User: A tyrosine in a loop of archaeal 30S ribosomal protein S8 sits among the binding loops of this antibody Fv.
Target: MLHDPLADAISAVRNAEKAGKRECTIGKNSKMIREVLARMQETGYIEKFEVADTARGGKIKVLLSGKINDCKVIVPRYFVKKDEYEQWEKQFLPASGVGILLVSTSKGLASHRDVRGKLGGALVAYVY
Starting Fv: VH: QVQLVQSGAEVKKPGASVKVSCRASGYTYKKYSVSWVRQAPGQGLEWMGWIIFNSEPTDYSQKLQGRVTMTTDTSTNTVYMELRTLQSDDTAVYYCARDDIGGDSADYGGGMDVWGQGTTVTVSS VL: DVVMTQSPLSLPVTLGQPASISCRSSQSFDDEFVQSYLNWFQQGPGQSPRRLIYKISNRSSGVPDRFSGSGSGTDFTLKISRVEAEDVGVYYCMQFYRNVVTFGGGTKVEIK

Folding the sequences together gives this model.
């Protein structure tokens, strides 16, 4: 069965974090995967990530911080208006102020916290 | 063995309402949405709307906006679709279908992977 | 609103021969801000629909490998490499875009 590369990447991160590993390797290197990892790094859910092995199409090495309790893609990518993030927080996140929704907006991939009340977009994933 | 079990056939008069239930068997709806799709006799599939289980987010087809309401009951693992102000052209088989939204599997869920058996609603004067 | 156009509307086929069904969307799948999904369903006589293909080319679990999906932009194709008797029924494409699900009009596959 063919896989969603982003879903596979996020599952690899989730599984490695649950196993207590310090790192994981993502075998597919795409702009969307890198943007998701960048937002996770900026919010402290991962320590960093690096693209390596570029001669073979590139792999992504992720350094884990132990701060992820759960992360998954949201499929399909539901569109959310700028003033509707609260109900989606209640659906995917465990408590007020905990975790982030990653939103694909016309201005790029963002945390819902940064675009609430300003910009709508498509829900991509959650992390908490 | 995931199944969606729908309520039984209904016969209604024009102007009435109908409420069809869809209950998950073998799992909970916790990280799923349910779409409702209807099919008039001899016709194709027509999407009615979706609802995220555990309540709040919904979106309805523009054609049915204002006449349709979808709700959930988490205690019985059930989704409801109510269609009001029925007319004869609402006669159809009504299906529920689930969409995986962020489940535990690496499965890609891309929508409507499990369908209910259908509920025939007949609207006649 | 998105319009999904399927062709042909009726497809008589010969057992063991290939078949091809087209689906065209009025909305391009190239929107980088919103991922759109293109799925294929089969509905046998008197049965509920079942999903064959999701996200253009991914075969659902339990679907024989004689079914394949392809396409990009606005044009998509479902192919059956060798038609079998159980392949009769109506085939639908479906797009999810900005919270709206749109089905194609259907292609009825019958054995000649």
What holds that tyrosine?

Model: All structures and binding effects here are computed predictions rather than measurements. H: and L: mark the antibody's heavy and light chains, each numbered sequentially, and unprefixed residues are the target's. The tyrosine, Y78, hydrogen-bonds to H:S33 and is surrounded by H:W50, H:I52, H:I101 and L:F96. This design is the initial baseline.

User: Take D to E at position H:99 in CDR-H3, with F to R at position L:33 in CDR-L1. The aspartate has no steady target contact, while the phenylalanine rests on T105 and S106. Is this mutant stickier?

Model: No, it is predicted to be far less sticky, so the baseline stays. No reliable pose emerges. Trading an aromatic ring for a charge may be costly, but either mutation could be responsible.

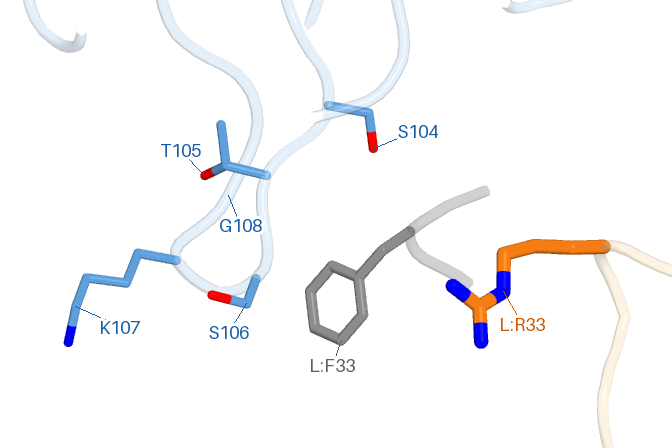
F to R at position L:33, overlaid on the earlier pose near S104, T105 and S106, with the old side chain gray, the new one orange and target residues blue. The close-ups each come from a single predicted structure, whose polar contacts are dashed; the discussion ignores those that don't recur across predictions.

User: Does G to I at position H:102 improve affinity? This CDR-H3 glycine only grazes K72 and Y126.

Model: Yes, predicted affinity improves, and this becomes the baseline. Isoleucine packs against K72, F92 and Y126, probably filling space between the rings and the lysine's hydrocarbon stem. H:I101 also gains a backbone hydrogen bond with V75, H:K31 bonds to Q91's backbone, and H:Y108 meets V73.

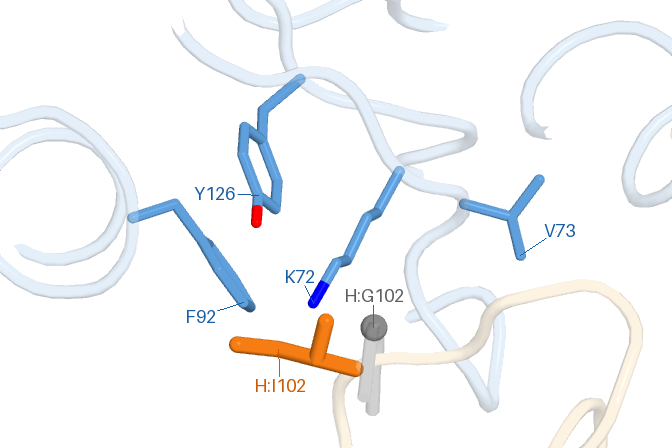
G to I at position H:102, with K72, F92 and Y126.

User: Is V to I at position L:34 an upgrade? The CDR-L1 valine brushes R77 and A122.

Model: No, it's a predicted sideways move and isn't kept. Isoleucine makes no lasting contact, so its extra carbon apparently buys nothing. L:E32 gains contact with M32, while H:Y108 leaves V73.

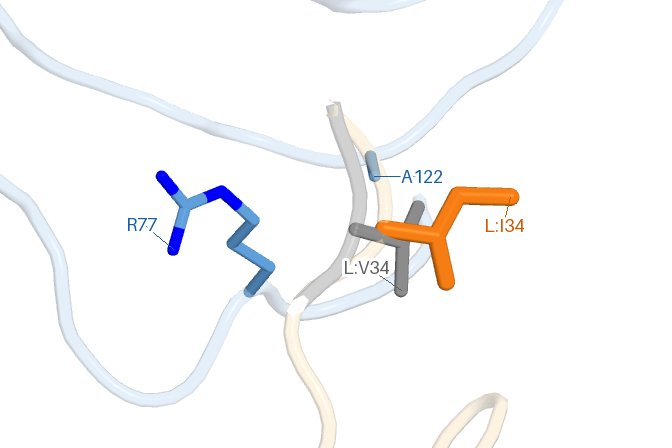
V to I at position L:34, with R77 and A122.

User: Tell me what N to G at position H:54 and Y to G at position H:108 do to affinity. The CDR-H2 asparagine has no steady contact, and the CDR-H3 tyrosine lies against A7, V73 and V75.

Model: They raise it in the prediction, and both enter the baseline. Neither glycine holds the target, but H:S55 now hydrogen-bonds with Q87 and Q91, and H:K31 packs against F92. Glycine's flexibility may let the loops settle better, though the credit can't be divided.

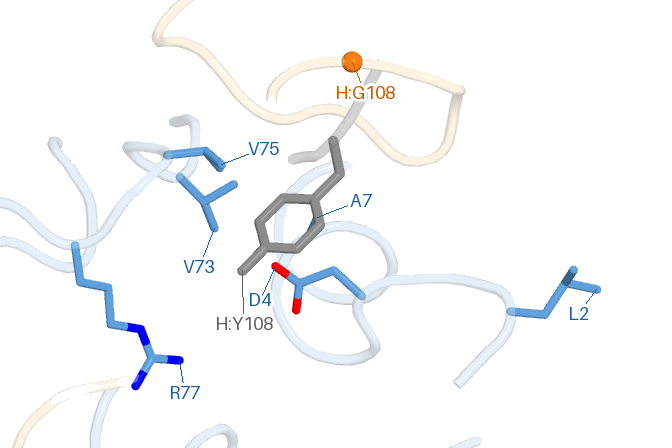
Y to G at position H:108, with A7, V73 and V75.

User: What's the effect of F to W at position L:33? The phenylalanine now leans on S104.

Model: Neutral, as modelled, so the baseline stands. Tryptophan reaches M32, E35, V36, S104, L109 and V124. That largely nonpolar patch seems suited to a broad ring, so the contacts don't explain the lack of gain.

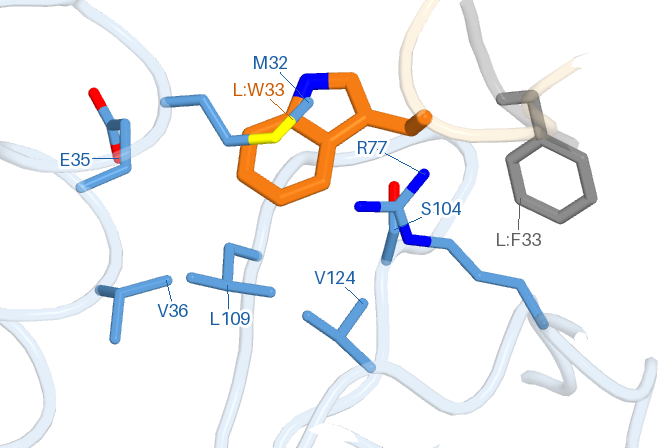
F to W at position L:33, with the old binder overlaid on the new pose near M32, E35, L109 and V124.

User: Does D to N at position H:104 make the binder stickier? This CDR-H3 aspartate forms a salt bridge with R14.

Model: No, it is predicted to be about equally sticky and isn't adopted. Asparagine just skims A7, K72 and V73, and H:S55 loses hydrogen bonds to Q87 and Q91. The salt bridge seems dispensable, perhaps because water competes for surface charges.

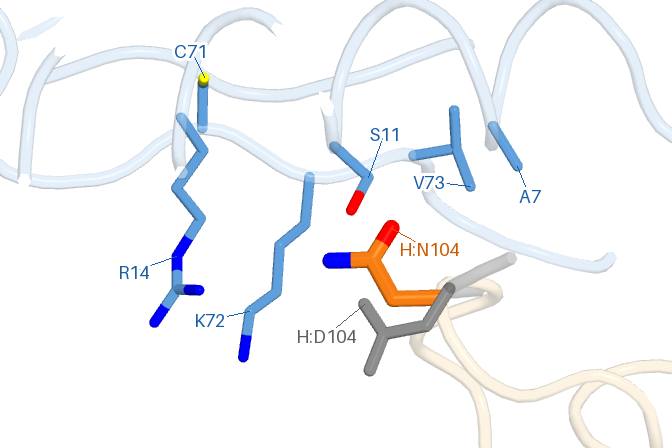
D to N at position H:104, with A7, R14, K72 and V73.

User: Does affinity improve with D to N at position H:100 plus F to W at position L:33? The CDR-H3 aspartate grazes V75, and the phenylalanine touches S104.

Model: Yes, computed affinity improves, and both join the baseline. Asparagine still only grazes V75. Tryptophan covers M32, E35, S104, L109 and V124, and its backbone hydrogen-bonds to R77. H:S55 and H:E56 gain backbone bonds to Q87, and H:S55 meets K90. Since tryptophan alone is neutral, removing the charge at H:100 probably matters, either by itself or through the pairing.

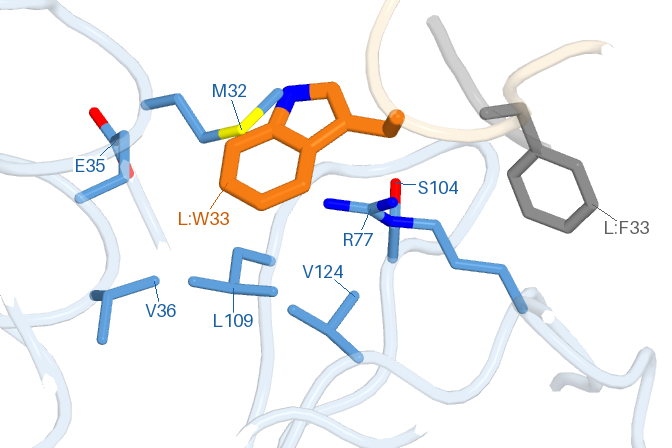
F to W at position L:33, with the old binder overlaid on the new pose near M32, R77, L109 and V124.

User: Is K to A at position H:31 with F to I at position L:96 an upgrade? The CDR-H1 lysine bonds to Q91's backbone and lies on F92, while the CDR-L3 phenylalanine packs against P76 and Y78.

Model: No, it's a predicted downgrade and is discarded. Alanine loses the lysine's contacts, and isoleucine retains only P76. Although L:N99 picks up Y78, CDR-H2 loses backbone bonds to Q87. The shorter side chains probably lack the reach, but either could account for the drop.

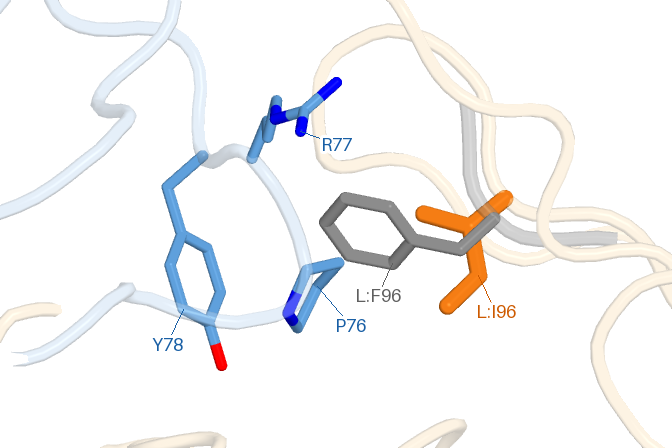
F to I at position L:96, with P76, R77 and Y78.

User: Tell me what D to T at position H:99 and V to I at position L:34 do to affinity. The aspartate has no firm contact, and the valine skims R77 and A122.

Model: They leave predicted affinity essentially unchanged, and neither is kept. Threonine brushes P76, while isoleucine again finds no steady partner. Both seem peripheral to the interface.

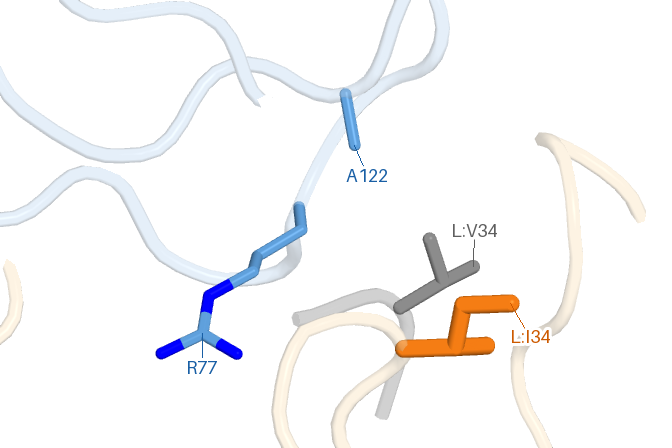
V to I at position L:34, with R77 and A122.

User: What's the effect of D to T at position H:99 with M to L at position H:112? Neither original CDR-H3 residue steadily touches the target.

Model: Neutral in the prediction, so the baseline holds. Threonine grazes P76, and leucine stays out of contact, which probably makes that conservative swap easy to absorb.

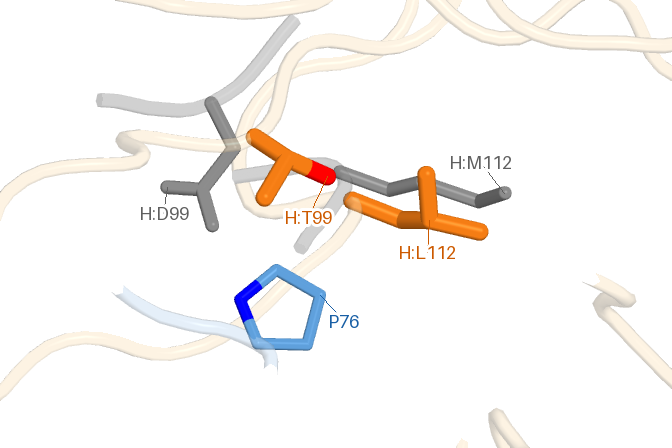
D to T at position H:99 and M to L at position H:112, with P76.

User: Does D to T at position H:99 alone, replacing that unengaged aspartate, make the binder stickier?

Model: No, it is modelled as about equally sticky and is set aside. The glancing touch on P76 seems to add little. This also suggests that the companion mutations at L:34 and H:112 mask no benefit from threonine.

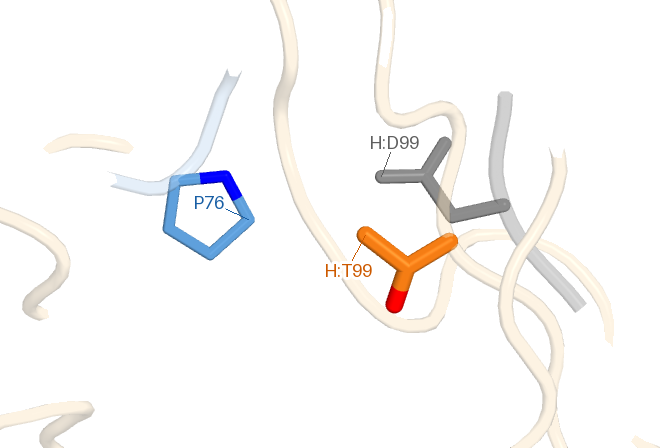
D to T at position H:99, with P76.

User: Do S to A at position H:55 and I to V at position H:101 improve affinity? The serine touches K90 and bonds to Q87 and Q91 through backbone and side chain. The isoleucine packs against Y78 and F92, with a backbone bond to V75.

Model: No, predicted affinity is steady, and the baseline remains. Alanine keeps the bonds made by its backbone and packs against K90 and Q91. Valine preserves the isoleucine's contacts, and H:I102 regains Y126. The hydroxyl and the extra carbon both appear expendable.

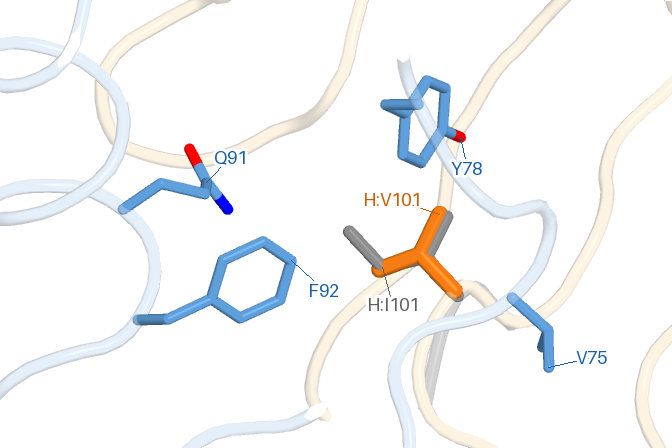
I to V at position H:101, with V75, Y78 and F92.

User: Is P to E at position H:57 with E to W at position L:32 an upgrade? The CDR-H2 proline sits against Q87, W88 and Q91, and the CDR-L1 glutamate against M32.

Model: No, it's a large predicted downgrade and is dropped. There is no trustworthy pose to inspect. A charge beside W88 might be unfavorable, or the tryptophan might crowd L:W33, but the two effects can't be separated.

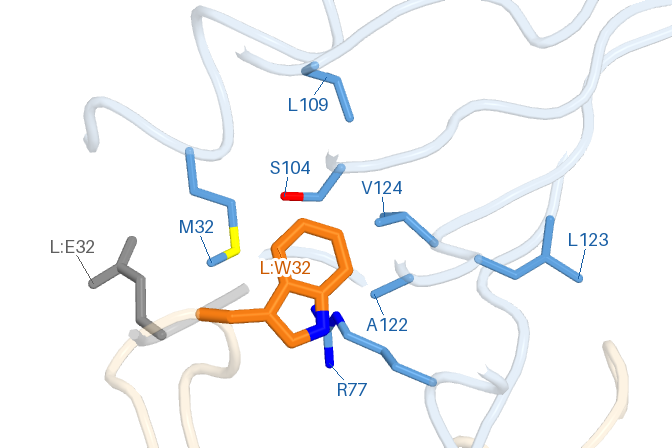
E to W at position L:32, overlaid on the earlier pose near M32, R77 and V124.

User: Tell me what Y to D at position L:37 and N to T at position L:58 do to affinity. The CDR-L1 tyrosine covers V75 and P76, and the CDR-L2 asparagine brushes the target's L2 and H3.

Model: They leave computed affinity about unchanged and aren't carried forward. Aspartate loses the tyrosine's packing, threonine grazes M1 and L2, and CDR-H2 sheds hydrogen bonds to Q87 and Q91. The contacts don't explain why these losses cost so little.

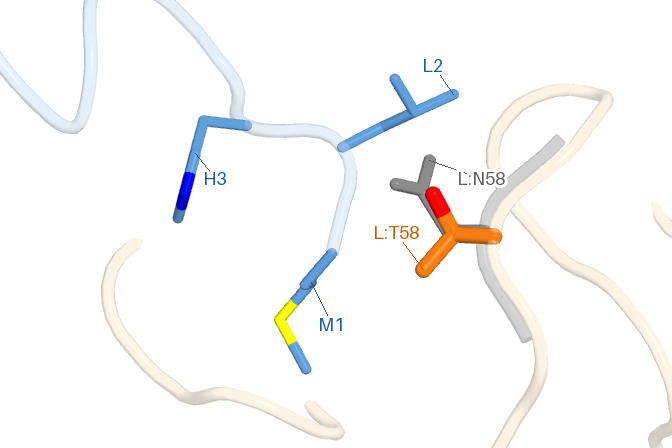
N to T at position L:58, with the target's M1, L2 and H3.

User: What's the effect of P to L at position H:57 with I to G at position H:101? The proline contacts Q87, W88 and Q91, while the isoleucine contacts Y78 and F92 and bonds to V75.

Model: Negative, by prediction, so the baseline stays. Leucine keeps the proline's partners, but glycine loses all steady contact, and H:F53 and H:S55 lose hydrogen bonds. The missing side chain at H:101 is a plausible cause, though losing proline's rigidity could also contribute.

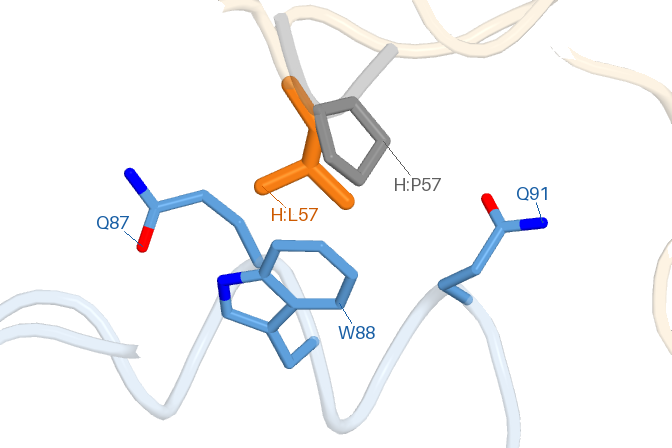
P to L at position H:57, with Q87, W88 and Q91.

User: Which design is best overall?

Model: The baseline carrying N to G at position H:54, D to N at position H:100, G to I at position H:102, Y to G at position H:108 and F to W at position L:33. It is predicted to bind far better than the start, with a confidently modelled interface.
Final Fv: VH: QVQLVQSGAEVKKPGASVKVSCRASGYTYKKYSVSWVRQAPGQGLEWMGWIIFGSEPTDYSQKLQGRVTMTTDTSTNTVYMELRTLQSDDTAVYYCARDNIIGDSADGGGGMDVWGQGTTVTVSS VL: DVVMTQSPLSLPVTLGQPASISCRSSQSFDDEWVQSYLNWFQQGPGQSPRRLIYKISNRSSGVPDRFSGSGSGTDFTLKISRVEAEDVGVYYCMQFYRNVVTFGGGTKVEIK

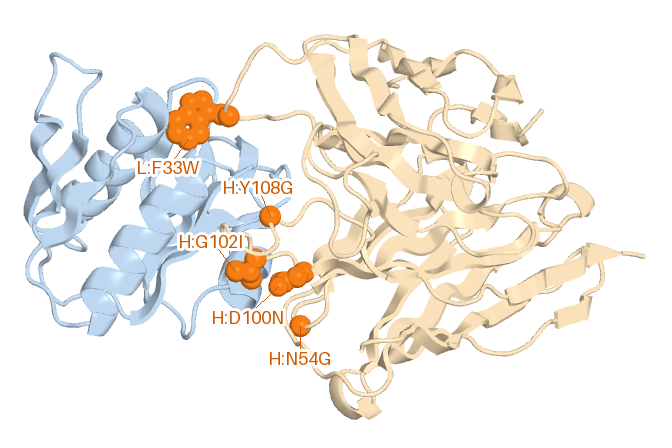
The final complex, with the target pale blue, the binder pale orange and side chains that differ from the start as orange spheres.

User: What does this target want from a binder?

Model: The predictions favor nonpolar packing around Y78, W88 and F92, supported by backbone hydrogen bonds to V73, V75, Q87 and Q91. H:W50, H:I52 and L:F96 enclose Y78, and L:R98 and L:N99 cover F79. The clearest single gain is a branched hydrophobic residue at H:102, against K72 and F92. Either isoleucine or valine serves at H:101, and serine or alanine at H:55.

They also favor glycines at H:54 and H:108 together, and asparagine at H:100 paired with tryptophan at L:33. Neither the charge at H:104 nor the ring at L:37 appears essential.

The warnings all come from paired mutations: avoid shortening H:K31 and L:F96 together, stripping H:101 to glycine while replacing H:P57, or combining glutamate at H:57 with tryptophan at L:32, or glutamate at H:99 with arginine at L:33.